Side-chain replacements in an antibody Fv against a Pseudomonas DUF3630 protein

The target is a DUF3630 domain-containing protein from Pseudomonas, and the sequence used may represent one domain of it.

Target sequence: MKNKIPPSELSIEKMHSGRSCLNLTSSVDWECFPDYADFILELLGGSIISKSDGADVRIWEVLIDNEYFFLAFDDFPVMITLESKSPQGDDYLPAFKALLVEKS

Starting Fv: VH: QVQLVQSGAEVKKPGSSVKVSCKASGYTSTKLYIHWVRQAPGQGLEWMGIILLGVDYTYYNQRFKGRVTITADESTSTAYMELSSLRSEDTAVYYCARSVGLPGEFDYWGQGTLVTVSS VL: DIVMTQTPLSLSVTPGQPASISCRSSQSLVNSVGNNLLHWYLQKPGQSPQLLIYKASNRASGVPDRFSGSGSGTDFTLKISRVEAEDVGVYYCMQSPSLPRTFGQGTKLEIK

Structure prediction before any mutation:
């Protein structure tokens, strides 16, 4: 689990809010999401601030480089994303993608 | 102790290119950003761009519109800044500076490299 | 781009007297955890810039207690409680929440 982020799944796109997100993987399920989140945050130097688990989504607030992001698991279809919450966060996602490509 | 050591002064003709090096030593961080800043004679500081060492991440000030290229060699902990299509107004002292993290302050600066563009 | 405006652009001070430099940004510099990402540098004659104050109010290592920074949001101040001869140079503020990074125009400090 720790080192299985296929580079071809790492992509940045714009959400309807106008904020950016970094798509991480579709290969990690609900039960494995906590371990995957720990792995991603270790690589990025981040920490978990709060966890919110619903019926079919997990939305964990994380702090990386003193900006908040959502690390989100969606069950339909399965996808894990790192969502920016600020214009500053939008600027960080390309650097995060580069770190994940190099370290995976 | 962190130290940034830059290559020596250069004299260039208009239309040519210059490549300035910045060797970092004494660091322990895995998120080391190198910034390039220039200062024309008697003028203020102008930020040119940033590179994250060890990965494929750069960002450039649009004012330089494709004339600046920043690269790095992680094995030697050296960043490079190349400025092409030089003009007389590119005469400046070019500094490298580092930050830990993208939004960080510049805690260490290189000694500066004077680039003189004259015909 | 965030515009940084310094005032005054030049300051002439009698040794031992206080000095105050203002920096104003066109946008708030507060990050998500409440830090003001505004930094002050001193460039002494013939030298590279050196960090004085980071995150608005924190003195860098080796910086004397007579230097202090304050302010939040868009308005920031650097104060020198008693100016000494070694404080001569140009002072710059810089914002770091946004790309590109931008500096104020500089404030030249001279001794009368």
């Amino acid at each position: 689990m720790k080192n299985k982020i296929p580079p071809s799944e790492l992509s940045i796109e714009k959400m309807h809010s106008g904020r950016s997100c970094l798509n991480l993987t579709s290969s990690v399920d609900w039960e494995c999401f906590p371990d995957y989140a720990d792995f991603i945050l270790e690589l990025l130097g981040g920490s978990i601030i709060s966890k919110s688990d619903g019926a079919d989504v997990r939305i964990w607030e994380v702090l990386i480089d003193n900006e908040y992001f959502f690390l989100a698991f969606d069950d339909f279809p399965v996808m894990i994303t790192l969502e920016s919450k600020s214009p500053q966060g939008d600027d960080y996602l390309p650097a995060f993608k580069a770190l994940l490509v190099e370290k995976s | 102790q962190v130290q940034l050591v830059q290559s020596g002064a250069e004299v260039k003709k208009p239309g040519s290119s210059v490549k300035v090096s910045c060797k970092a030593s004494g660091y322990t961080s895995t998120k080391l950003y190198i910034h390039w800043v220039r200062q024309a004679p008697g003028q203020g500081l102008e930020w040119m761009g940033i590179i994250l060492l060890g990965v494929d991440y750069t960002y450039y000030n649009q004012r330089f519109k494709g004339r600046v290229t920043i690269t790095a060699d992680e094995s030697t902990s050296t960043a490079y800044m190349e400025l092409s299509s030089l003009r007389s107004e590119d005469t400046a002292v070019y500094y490298c500076a580092r930050s830990v993290g993208l939004p960080g302050e510049f805690d260490y600066w290189g000694q500066g490299t004077l680039v003189t563009v004259s015909s | 781009d965030i515009v940084m405006t310094q005032t005054p652009l030049s300051l002439s001070v009698t040794p031992g007297q206080p000095a105050s430099i203002s920096c104003r940004s066109s946008q708030s510099l507060v990050n998500s955890v409440g830090n003001n990402l505004l930094h002050w540098y001193l460039q002494k004659p013939g030298q590279s810039p050196q960090l004085l104050i980071y995150k608005a109010s924190n003195r860098a290592s080796g910086v004397p207690d007579r230097f202090s920074g304050s302010g939040s949001g868009t308005d920031f101040t650097l104060k020198i409680s008693r100016v000494e001869a070694e404080d001569v140079g140009v002072y710059y503020c810089m914002q770091s929440p946004s790309l590109p990074r931008t500096f104020g125009q500089g404030t030249k400090l001279e001794i009368k």

The site has two main parts. A largely helical face carries target P87, Q88, D91 and Y92, then the nonpolar P94, A95, A98 and L99, with E102 and L44 nearby. Beside it, target L63 to Y68 form a strand-and-loop segment that includes the polar D65, N66 and E67. Numbering is sequential along each chain and follows no antibody scheme.

Nothing here is measured at the bench: structures and outcomes are all computed predictions. Each design is made from, and compared with, the best so far, called the incumbent.

1. Heavy-chain Y57W leaves predicted binding unchanged. The CDR-H2 tyrosine rests against target P94 and A95, and the larger indole keeps both while reaching A98. Elsewhere, hydrogen bonds appear to target D65 and N66, while light-chain S32 loses its contact with target Y68. The extra reach brings no net benefit, and the starting Fv remains the incumbent.

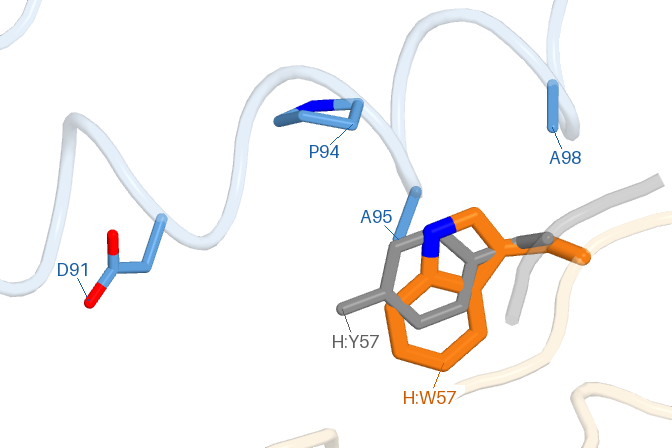
Heavy-chain Y57W, with the old side chain in gray, the new one in orange, and target D91, P94, A95 and A98 in blue. Dashes in these pictures mark polar contacts in a single prediction; a bond that most other predictions lack is treated as absent in the text.

2. Heavy-chain G54F ranks about level with the incumbent. This CDR-H2 glycine only grazes target E102, and phenylalanine does no more. An aromatic ring generally needs a surface to lie against, and it appears to find none here. Glycine stays.

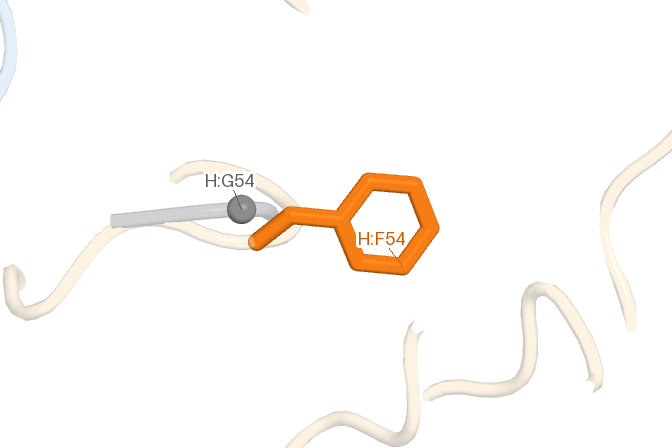
Heavy-chain G54F, with no target residue near enough to be drawn.

3. Heavy-chain Y57F reduces predicted binding. Tyrosine covers target P94 and A95, but the phenylalanine design cannot be placed reliably on the target, so its contacts are unknown. The replacement removes only the hydroxyl, which suggests that the polar tip of the ring matters, although no hydrogen bond to the target accounts for it.

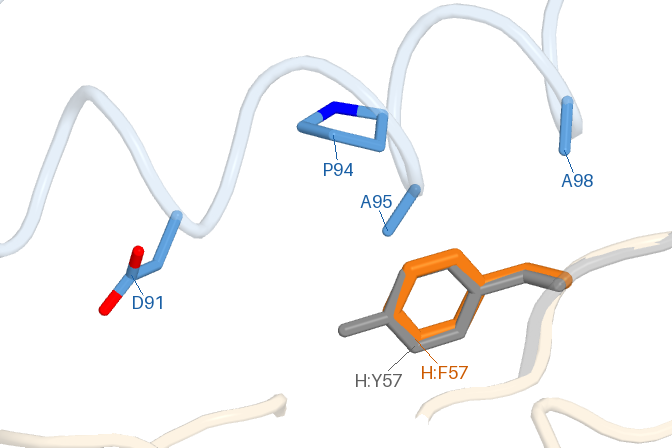
Heavy-chain Y57F beside target D91, P94, A95 and A98.

4. With light-chain P97L, the modelled interface improves. Proline at this CDR-L3 position lies against target Q88, and so does leucine, so no new partner explains the gain. The branched side chain may fit the glutamine more closely, or removing the proline ring may let the loop settle more comfortably. This design becomes the incumbent.

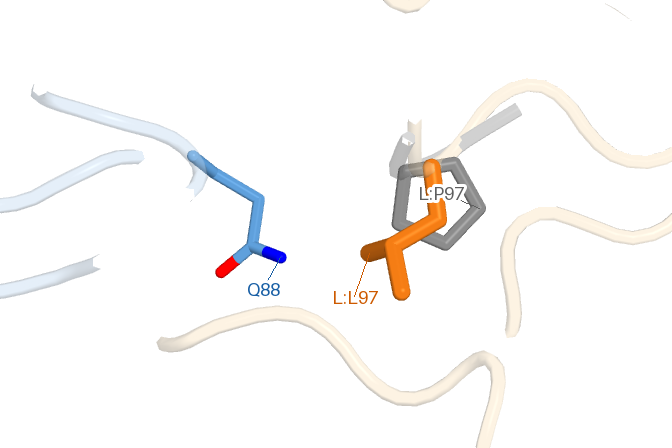
Light-chain P97L next to target Q88.

5. Heavy-chain K31R is predicted to be harmful. The CDR-H1 lysine touches target L44, donates a hydrogen bond to its backbone and forms a salt bridge with target D65. Arginine keeps all of this and also meets target L99, so the contacts do not explain the decline. Its broader guanidinium group may simply be harder to accommodate.

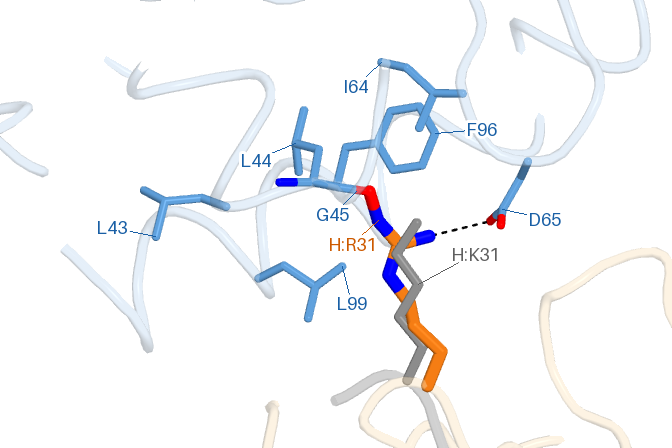
Heavy-chain K31R among target residues including L44, D65 and L99.

6. For heavy-chain L102E, the predicted effect is neutral. The CDR-H3 leucine leans on target Y92, whereas glutamate lies against target D65, an unpromising neighbor for another acid. The light chain gains hydrogen bonds along target N66, E67 and Y68, but its L97 leaves target Q88. A like-charge approach between heavy-chain E74 and target E102 also disappears. These shifts may cancel, and the replacement is not kept.

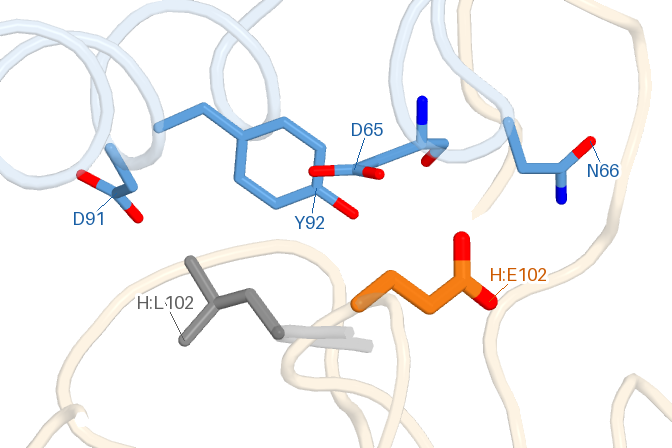
Heavy-chain L102E with target D65, N66, D91 and Y92.

7. Light-chain S32F ranks far lower. The CDR-L1 serine hydrogen-bonds to target E67 and sits against Y68. Phenylalanine bonds to target E67 through its backbone instead, touches Y68 and extends to K85, while neighboring light-chain residues gain contacts with target N66 and E67. The added contacts give no obvious reason for so large a drop. A bulky ring may strain the fit of this loop against the strand segment.

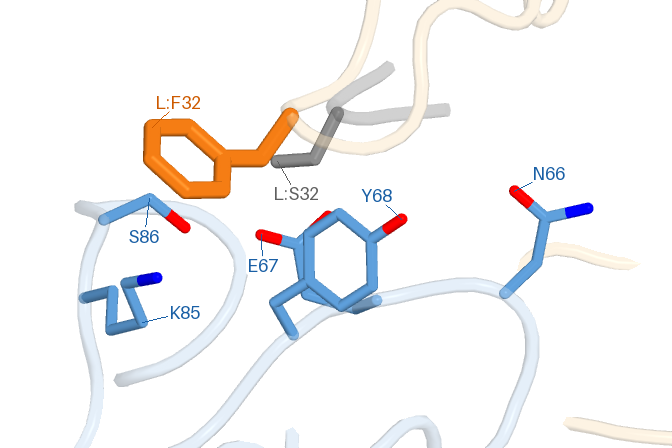
Light-chain S32F near target N66, E67, Y68, K85 and S86.

8. Light-chain S32G is predicted to be harmless, though it offers no gain. Glycine gives up the side-chain hydrogen bond to target E67 and the contact with Y68, but its backbone bonds to E67, and light-chain N31 and N35 pick up bonds to target N66. The hydroxyl thus seems dispensable, which points to bulk as the trouble with phenylalanine. Serine is retained.

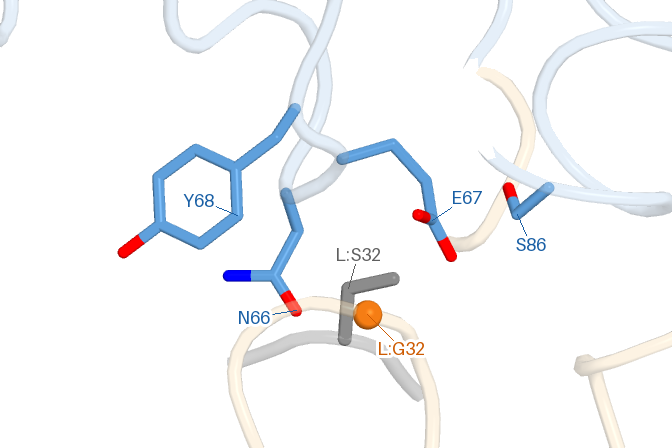
Light-chain S32G near target N66, E67, Y68 and S86.

9. The predicted effect of heavy-chain K31Y is negative. Lysine's salt bridge to target D65 and its bond to the L44 backbone give way to a ring contact with target L99 and a hydrogen bond to K103. New contacts from heavy-chain L102 to target D65 and from light-chain L99 to target D91 do not rescue the design. Since arginine keeps the charge and also ranks lower, a bulky end group may be the shared problem.

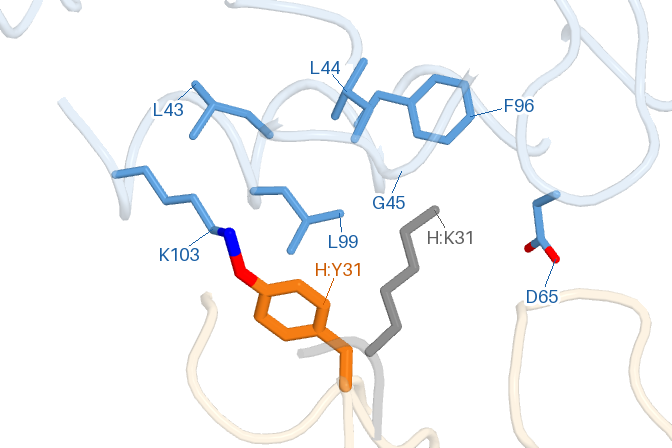
Heavy-chain K31Y among target residues including L44, D65, L99 and K103.

10. Heavy-chain P103S improves predicted binding. The CDR-H3 proline merely rests on target Y92, whereas serine forms a hydrogen bond with it. Target D91 gains a contact from heavy-chain L102 and a bond from the light-chain L99 backbone, and light-chain N31 bonds to the backbone of target N66. A small polar side chain and a freer loop plausibly let both chains seat better. The new incumbent carries this replacement along with light-chain P97L.

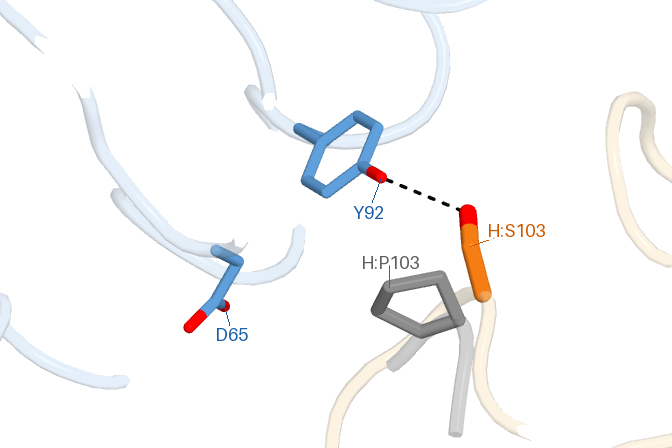
Heavy-chain P103S with target D65 and Y92.

11. Predicted binding is unchanged by heavy-chain K31N. The shorter, neutral asparagine loses the salt bridge to target D65 and the bond to the L44 backbone, and only brushes target L99 and K103. The heavy-chain L102 backbone gains a bond to target D65, which may compensate. Lysine's charge therefore looks less essential than its contacts suggest, but the incumbent stands.

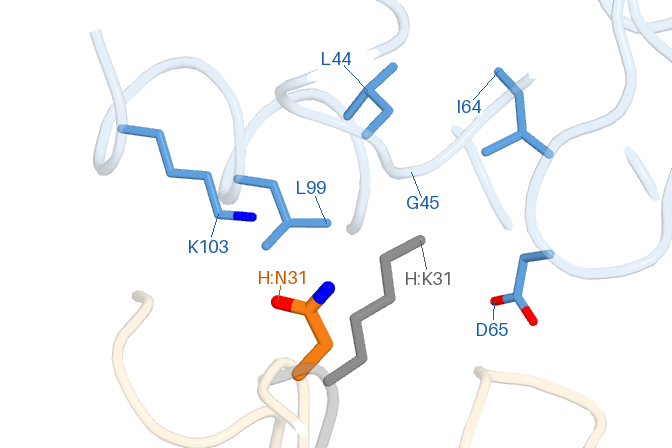
Heavy-chain K31N among target residues including L44, D65, L99 and K103.

12. With light-chain S98N, the modelled interface deteriorates sharply. This CDR-L3 serine hardly reaches target D91, and asparagine makes a new hydrogen bond to target Q88. However, the light-chain L99 backbone loses its bond to target D91, and close contacts lapse between heavy-chain K31 and target D65 and between light-chain S32 and target Y68. Satisfying the amide may disturb the wider fit at a cost well above the local gain.

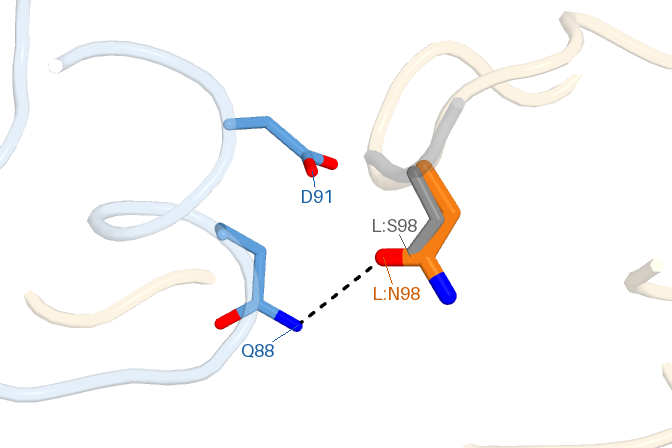
Light-chain S98N beside target Q88 and D91.

13. Heavy-chain L52E greatly reduces predicted binding. The CDR-H2 leucine makes a hydrophobic contact with target L99, while the glutamate design yields no dependable arrangement of the complex. A likely cause is the cost of stripping water from a carboxylate to set it against a nonpolar stretch of helix.

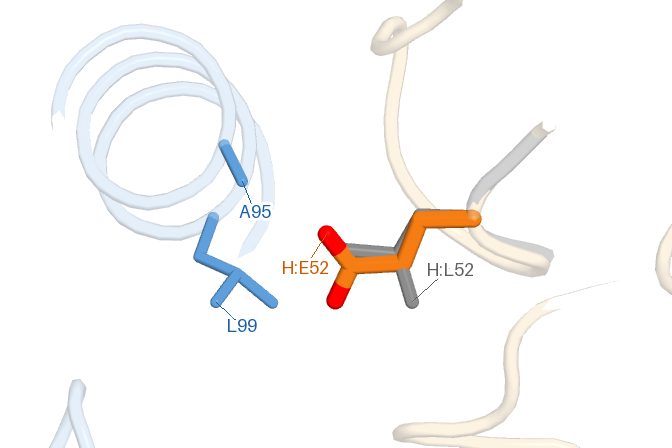
Heavy-chain L52E, overlaid on the earlier design's pose, with target A95 and L99.

14. Heavy-chain Y57T has a strongly negative predicted effect. Tyrosine spans target P94 and A95, but with threonine the placement of the Fv is too uncertain to assign contacts. Threonine offers a hydroxyl on a short, branched side chain, which probably cannot match the reach or flat surface of the ring.

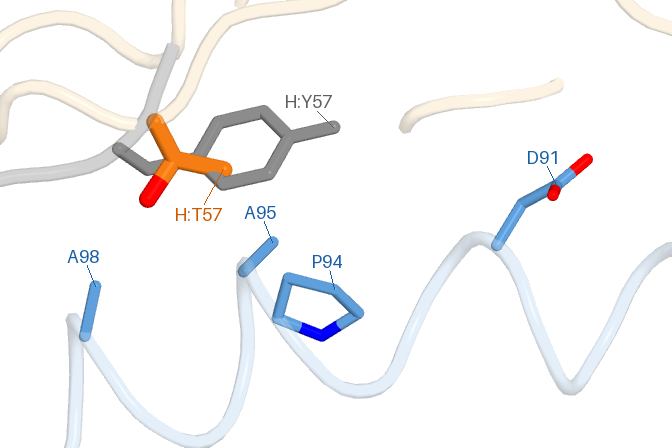
Heavy-chain Y57T with target D91, P94, A95 and A98.

15. Light-chain S98L ranks higher. Where serine only skims target D91, leucine settles against P87 and Q88 at the start of the helical face. Light-chain S32 also comes to rest on target E67, while light-chain N31 loses its bond to the target N66 backbone. Leucine is close to asparagine in size, so its nonpolar character probably makes the difference, suiting the proline ring and the glutamine's methylene groups. It joins light-chain P97L and heavy-chain P103S in the incumbent.

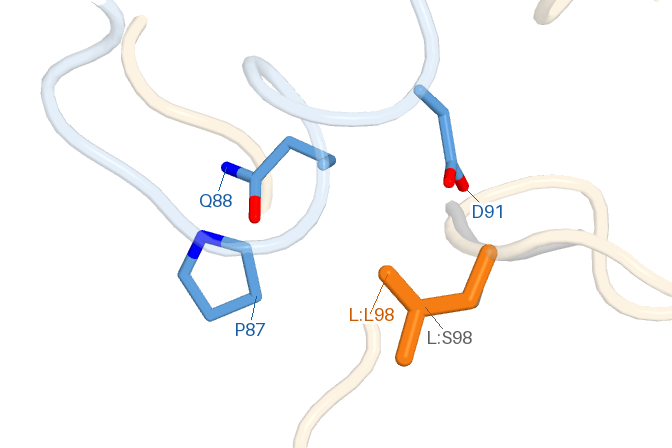
Light-chain S98L beside target P87, Q88 and D91.

16. Heavy-chain Y57F, now made in the updated incumbent, is again predicted to be harmful. This time the contacts can be read, and phenylalanine lies on target P94 and A95 just as tyrosine does. They leave the loss unexplained, but the same result in two backgrounds strengthens the inference that the hydroxyl contributes.

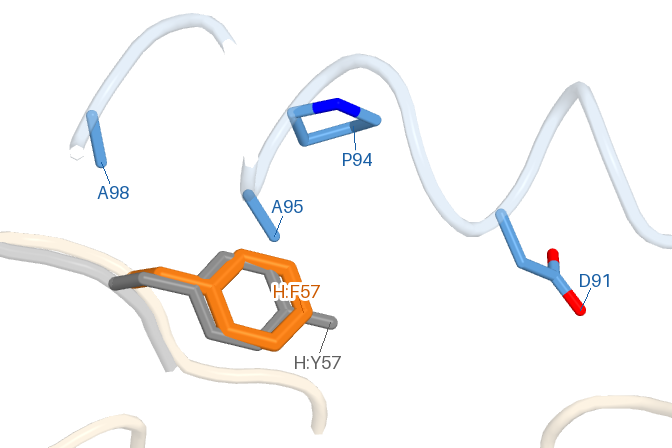
Heavy-chain Y57F near target D91, P94, A95 and A98.

17. Heavy-chain Y57W, also repeated in this incumbent, ranks far lower. The indole again adds target A98 to P94 and A95. Heavy-chain K31 shifts its packing from target D65 to L99, and light-chain S32 no longer rests on target E67. The same replacement is neutral in the starting Fv, so its effect depends on the background. The revised interface may have less freedom to absorb a larger ring.

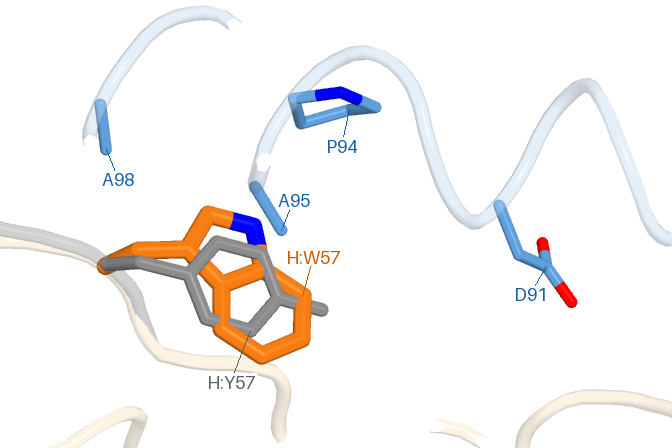
Heavy-chain Y57W near target D91, P94, A95 and A98.

18. Predicted binding is much reduced by light-chain L98E. Glutamate gives up leucine's contacts with target P87 and Q88 and makes only a glancing approach to D91, another acid. Light-chain S32 also loses its packing against target E67 and Y68. Lost nonpolar contact, perhaps compounded by charge repulsion, is a plausible cause. Leucine stays.

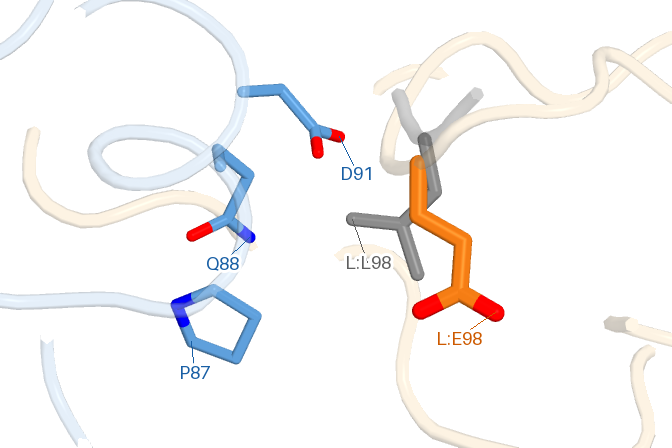
Light-chain L98E beside target P87, Q88 and D91.

The best overall is design 15, which combines light-chain P97L, heavy-chain P103S and light-chain S98L. It ranks far higher than the starting Fv, and its interface is predicted with confidence.

Final Fv: VH: QVQLVQSGAEVKKPGSSVKVSCKASGYTSTKLYIHWVRQAPGQGLEWMGIILLGVDYTYYNQRFKGRVTITADESTSTAYMELSSLRSEDTAVYYCARSVGLSGEFDYWGQGTLVTVSS VL: DIVMTQTPLSLSVTPGQPASISCRSSQSLVNSVGNNLLHWYLQKPGQSPQLLIYKASNRASGVPDRFSGSGSGTDFTLKISRVEAEDVGVYYCMQSLLLPRTFGQGTKLEIK

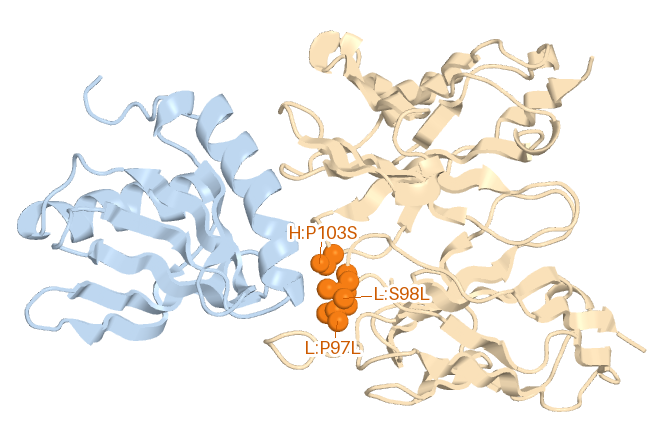
The whole final complex, with the target in pale blue, the Fv in pale orange and the side chains that differ from the start as orange spheres.

Against this target, the predictions favor nonpolar contact at both ends of the helical face, with hydrogen bonds in between. At one end, leucines at light-chain 97 and 98 cover target P87 and Q88. At the other, heavy-chain L52, Y57 and the untested V55 cover target P94, A95, A98 and L99, with tyrosine the most dependable residue tried at position 57. In the middle, serine is preferred to proline at heavy-chain 103, where it bonds to target Y92, while the light-chain L99 backbone bonds to target D91.

Along the strand-and-loop segment, the predictions favor small or slender side chains: serine or glycine at light-chain 32, and lysine or asparagine at heavy-chain 31. They argue against bulky groups at those two positions, glutamate at heavy-chain 52, asparagine or glutamate at light-chain 98, and phenylalanine, threonine or, in the final background, tryptophan at heavy-chain 57. An extra contact or hydrogen bond is not by itself a reason to expect better binding, since several designs gain one and still rank lower.